# Mutations in a minibinder against the sulfur carrier protein ThiS

The target is the sulfur carrier protein ThiS from Rhodanobacteraceae.

Target sequence: MLITLNGDARECASGTSVSALLDAAGYAGKRVAVEVNLEIVPRSAHATHLLAEGDRVEIVHAIGGG

Starting binder sequence: SSFRERLFRLIERMVEQRPYIAENMEAIVEIIADEYGLPEKVARKKLGEMLAAVMAGEGSEFDRAFFKKAFNKMMEEIEKEAARRRAKKGGKSQ

All structures and binding effects described here are computed predictions, and none has been measured.

1. The first mutant changes the binder's glutamine 17 to serine and isoleucine 32 to leucine. Gln17, in helix 1, lies against target Glu39 and Ile40 and hydrogen-bonds to the Ile40 backbone; Ile32, in helix 2, has no lasting target contact. The modelled interface deteriorates, and the starting design is kept. The mutant cannot be placed reliably on the target. Serine may be too short to reach the backbone, although the leucine could also contribute.

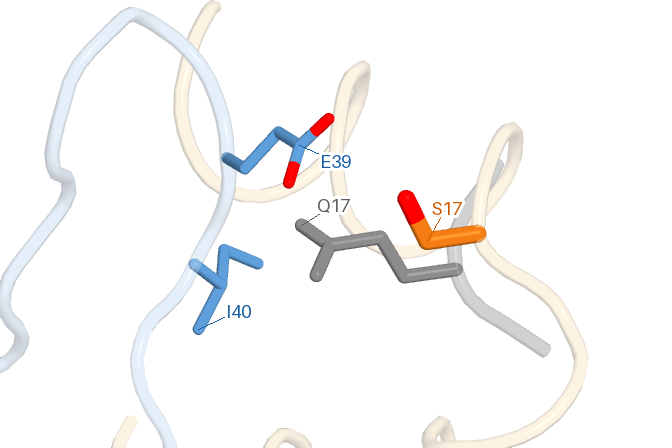
Glutamine 17 to serine beside target Glu39 and Ile40, with the old side chain gray, the new one orange and target residues blue. The close-ups each come from a single predicted structure, whose polar contacts are dashed; the text follows the consensus of the predictions, so the two can differ.

2. In binder helix 2, the mutations are glutamate 23 to phenylalanine and glutamate 35 to threonine. Glu23 touches target Pro42 and hydrogen-bonds to Ser44 and the backbone of Arg43 and Ser44. Binder Glu35 touches target Ala62 and Ile63 and hydrogen-bonds to the backbone of Ile63 and Gly64. With this pair the modelled interface deteriorates, so neither is retained. No dependable binding arrangement emerges, plausibly because carboxylates suited to backbone NH groups are lost.

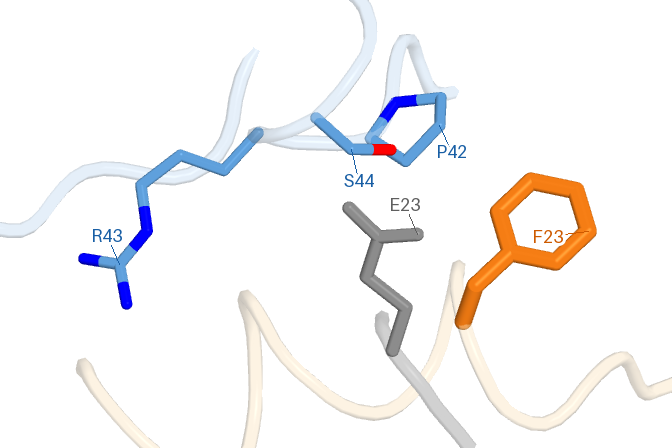
Glutamate 23 to phenylalanine, with target Pro42, Arg43 and Ser44.

3. A single mutation, glutamine 17 to lysine, replaces the binder residue that meets target Glu39 and Ile40. The modelled interface deteriorates and glutamine stays. The mutant's position on the target is uncertain. Lysine has ample length, so the site probably favors the hydrogen bonding of an amide, even beside an acidic target residue.

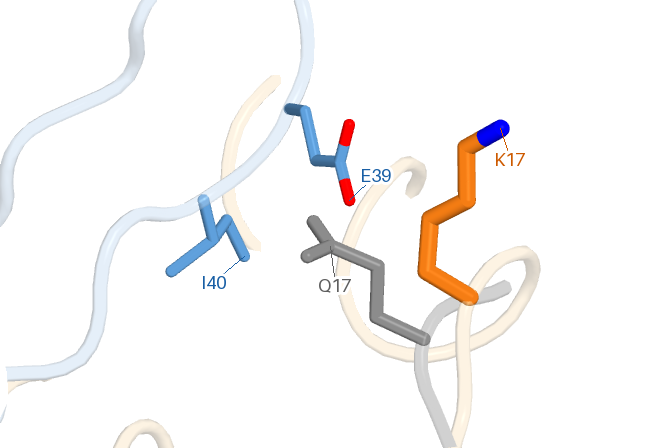
Glutamine 17 to lysine, with target Glu39 and Ile40.

4. This mutant changes glutamate 12 to lysine in binder helix 1 and proline 19 to lysine in the following loop. Neither original residue touches the target consistently. The modelled interface improves greatly, making this the best design so far. The lysines form no persistent contacts either, though binder Phe3 now meets target His61. The contacts hardly explain so large a gain; altered charge or a freer loop may contribute.

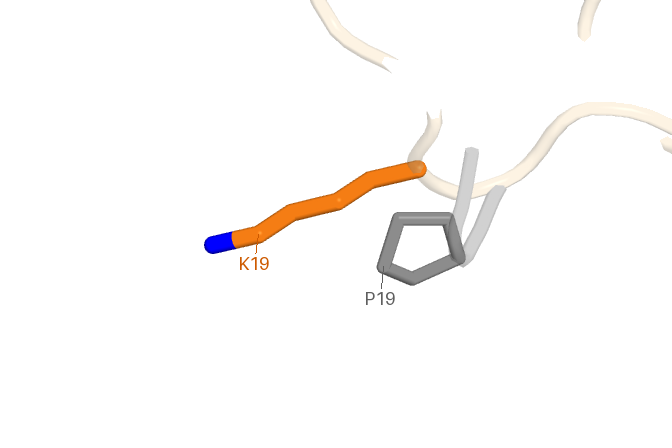
Proline 19 to lysine, with no target residue near enough to draw.

5. The binder's arginine 9 changes to glycine in helix 1, and glutamate 40 to leucine in helix 3. Arg9 forms salt bridges with target Glu35 and Glu58, while Glu40 pairs with target Arg31. The modelled interface is essentially unchanged, and the mutant is set aside. Gly9 only grazes target Glu35, as Leu40 does Arg31. These salt bridges may add little on balance, or the two mutations may offset each other.

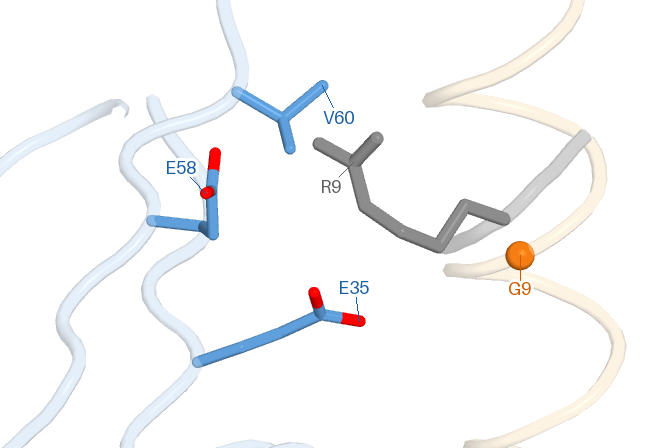
Arginine 9 to glycine, with target Glu35, Glu58 and Val60.

6. Two binder acids are shortened, glutamate 23 to aspartate and glutamate 35 to aspartate. The former hydrogen-bonds to the target backbone at Arg43 and Ser44, the latter at Ile63 and Gly64. The modelled interface deteriorates sharply, and the glutamates remain. No reliable docking is found. Since charge is preserved, reach appears to matter at one or both positions.

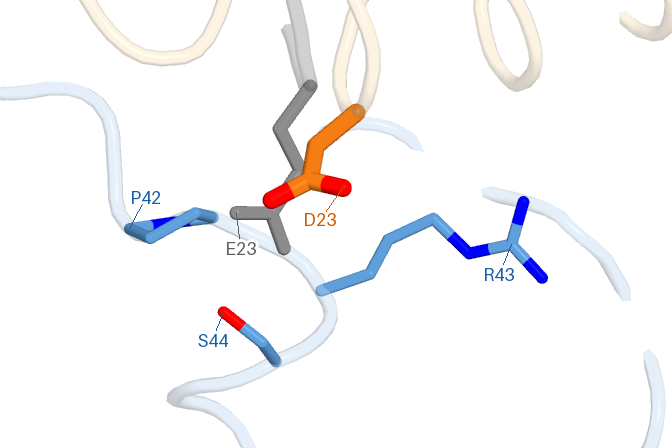
Glutamate 23 to aspartate, with target Pro42, Arg43 and Ser44.

7. The mutation alanine 53 to glutamate affects a site in binder helix 3 that does not engage the target. The modelled interface holds level, and alanine is kept. Glu53 finds no regular partner on the target, which probably explains why its charge matters little.

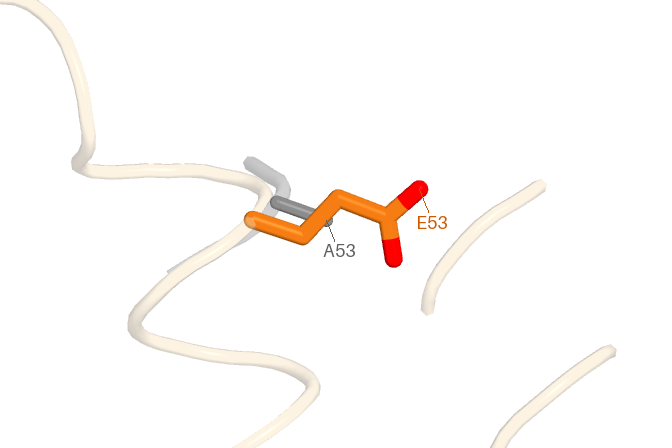
Alanine 53 to glutamate, with no target residue in drawing range.

8. This mutant combines leucine 10 to tyrosine with glutamate 35 to lysine. Binder Leu10, in helix 1, rests on target Ala33, Glu35, Ile40 and Val60; binder Glu35 holds the target backbone at Ile63 and Gly64. A large deterioration of the modelled interface follows, and both mutations are dropped. Tyr10 keeps the same neighbors, but Lys35 loses the hydrogen bonds and merely brushes target Ala62, while binder Phe3 leaves target Ile63. Lysine's inability to accept those bonds is a likely cause, though tyrosine's bulk is not ruled out.

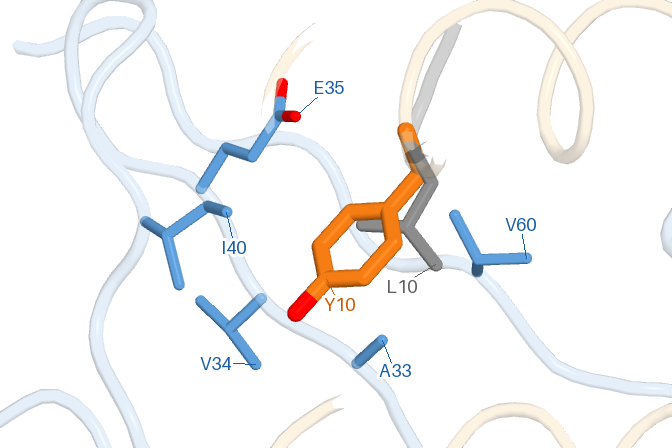
Leucine 10 to tyrosine, with target Ala33, Val34, Glu35, Ile40 and Val60.

9. Binder helix 2 receives glutamate 23 to alanine and aspartate 34 to glycine. Glu23 engages target Pro42 through Ser44, and Asp34 forms a salt bridge with target Arg31. The modelled interface deteriorates severely, so the best design so far stands. The binder has no well-defined placement. Neither replacement can supply the former polar contacts, and glycine may also loosen the helix.

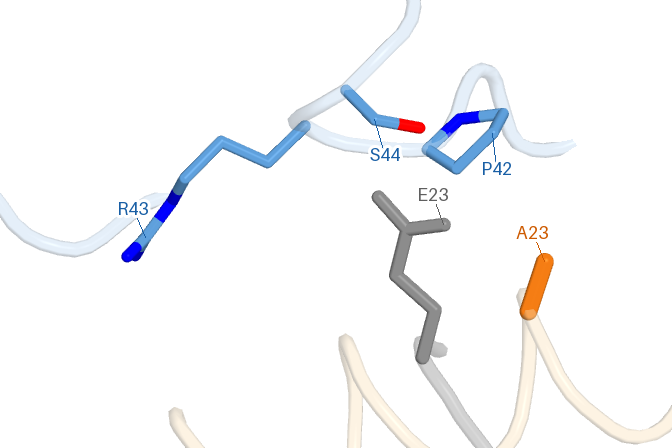
Glutamate 23 to alanine, with target Pro42, Arg43 and Ser44.

10. Changing glutamate 40 to aspartate shortens a binder side chain paired with target Arg31. The modelled interface improves, and the mutation is carried forward. Asp40 keeps the salt bridge, perhaps holding it with less loss of side-chain freedom. Given the neutral result of mutant 5, the gain probably reflects aspartate's geometry more than a strict need for charge.

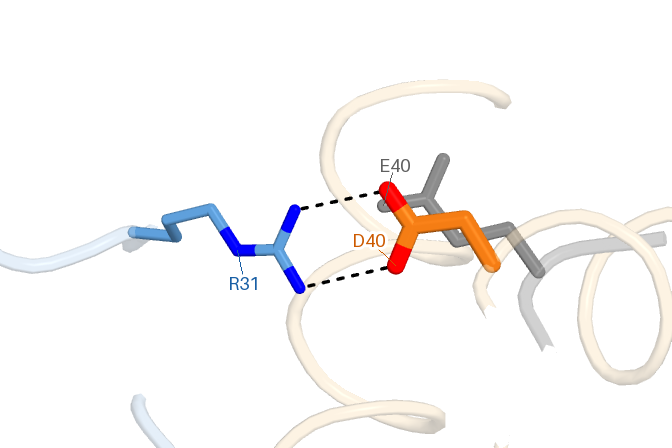
Glutamate 40 to aspartate, with target Arg31.

11. The mutations are methionine 14 to leucine in binder helix 1 and alanine 27 to threonine in helix 2. Met14 lightly touches target Ile40, and Ala27 just reaches target Val32 and Arg43. Together they improve the modelled interface, and both are adopted. Leu14 still only skims Ile40, whereas Thr27 settles against target Ala33. Binder Gln17 gains a hydrogen bond to the target Leu38 backbone but stops packing against Ile40, and binder Ile31 loses target Val60. Threonine may fill spare room, although its share cannot be separated from leucine's.

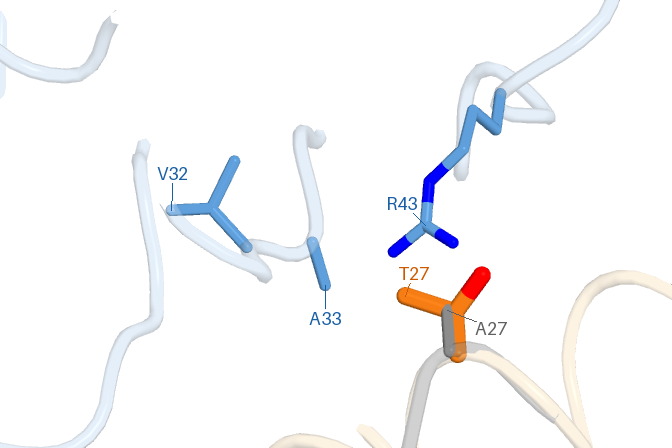
Alanine 27 to threonine, with target Val32, Ala33 and Arg43.

12. This mutant changes the binder's tyrosine 20 to phenylalanine and glutamate 30 to arginine. The loop residue Tyr20 leans on target Pro42; Glu30, in helix 2, forms salt bridges with target Arg31 and Arg43. The modelled interface deteriorates markedly, and the mutant is discarded. No trustworthy complex is predicted. Repulsion between Arg30 and the target arginines is the likeliest explanation, though the lost tyrosine hydroxyl is not tested alone.

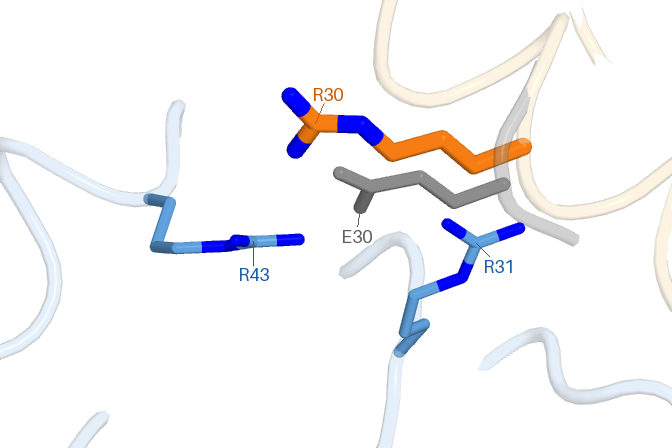
Glutamate 30 to arginine, with target Arg31 and Arg43.

13. Tyrosine 20 to asparagine is paired with lysine 88 to alanine. Binder Tyr20 contacts target Pro42, while Lys88, in helix 4, has no stable target partner. Little changes in the modelled interface, and neither mutation is kept. Asn20 still meets Pro42, and binder Arg6 gains a hydrogen bond to the target Ile59 backbone. Tyrosine thus seems dispensable, which points further toward Arg30 as the problem in mutant 12.

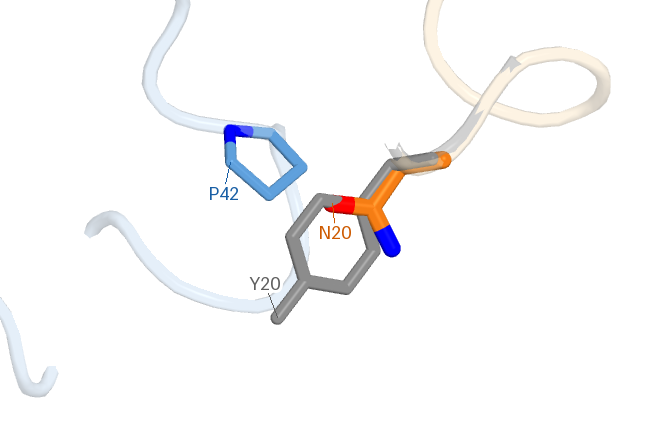
Tyrosine 20 to asparagine, with target Pro42.

14. In binder helix 3, lysine 46 to isoleucine replaces a residue without sustained target contact. The modelled interface stays about the same, so lysine is retained. Ile46 does not engage the target either, and presumably has little influence on recognition.

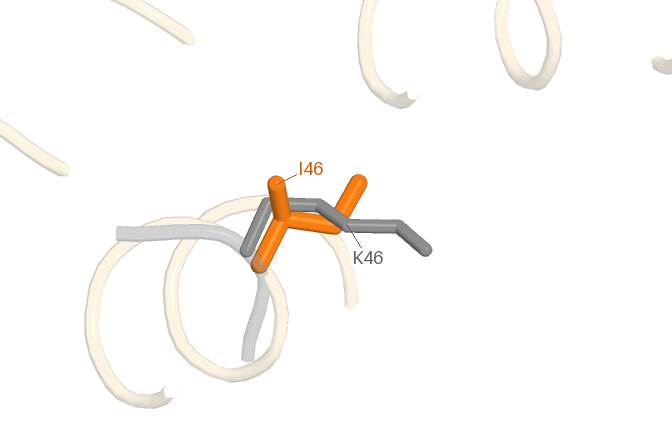
Lysine 46 to isoleucine, with no target residue close enough to show.

15. The binder's leucine 14 changes to valine and aspartate 40 to asparagine. Leu14 grazes target Ile40, and Asp40 pairs with target Arg31. The modelled interface deteriorates steeply, and neither mutation is adopted. Val14 now packs against Ile40, but Asn40 scarcely contacts Arg31. Binder Glu30 also loses its salt bridge to Arg31 and binder Glu23 its packing against target Ser44, although binder Thr27 gains a hydrogen bond to target Arg43. A disturbed network around Arg31 may be responsible, but mutant 5 tolerates an uncharged residue 40, so valine may matter too.

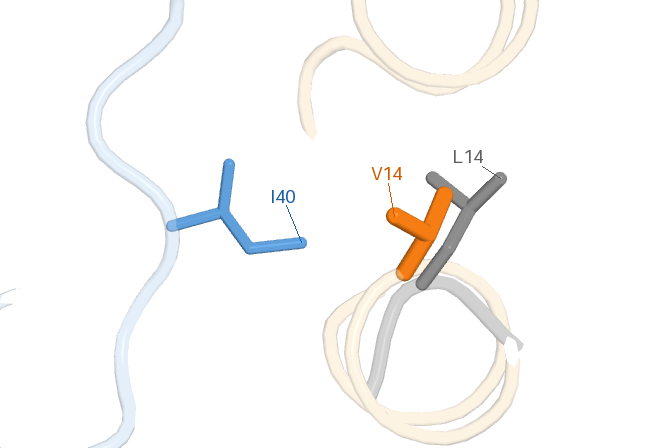
Leucine 14 to valine, with target Ile40.

16. Isoleucine 78 to leucine alters a residue in binder helix 4 with no regular target contact. The modelled interface neither improves nor deteriorates appreciably, and isoleucine stays. Leu78 likewise lacks a target partner, consistent with a conservative exchange outside the interface.

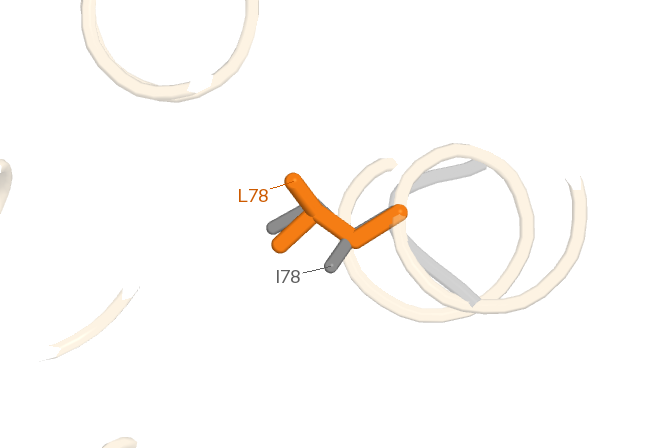
Isoleucine 78 to leucine, with no target residue near enough to appear.

The best design overall is mutant 11, whose modelled interface is confidently predicted and greatly improved over the start. It carries glutamate 12 to lysine, methionine 14 to leucine, proline 19 to lysine, alanine 27 to threonine and glutamate 40 to aspartate.

Final binder sequence: SSFRERLFRLIKRLVEQRKYIAENMETIVEIIADEYGLPDKVARKKLGEMLAAVMAGEGSEFDRAFFKKAFNKMMEEIEKEAARRRAKKGGKSQ

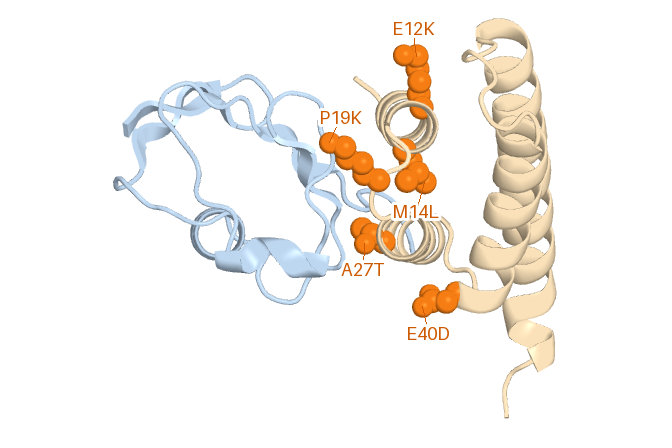
The final complex, with the target pale blue, the binder pale orange and side chains that differ from the start as orange spheres.

The predictions favor a binder with a largely nonpolar center bordered by well-placed polar groups. Binder Leu10, Thr27 and Ile31 cover the target surface around Ala33, and binder Phe3 lies along target His61 to Ile63. Glutamates at binder positions 23 and 35 reach the target backbone at Arg43 and Ser44 and at Ile63 and Gly64, respectively. Binder Gln17 bonds to the target Leu38 backbone, while binder Arg13 and Lys19 pair with target Glu35 and Glu39 in the final model. Target Arg31 is met by acids at binder positions 30, 34 and 40, with aspartate preferred over glutamate at 40. The lysines at 12 and 19 are strongly favored as a pair, for reasons that remain uncertain.

The predictions argue against lysine at binder position 17. On the evidence of paired mutations, they also disfavor serine there, shortening or removing the acids at 23 and 35, placing a positive charge at 30, and combining valine at 14 with asparagine at 40.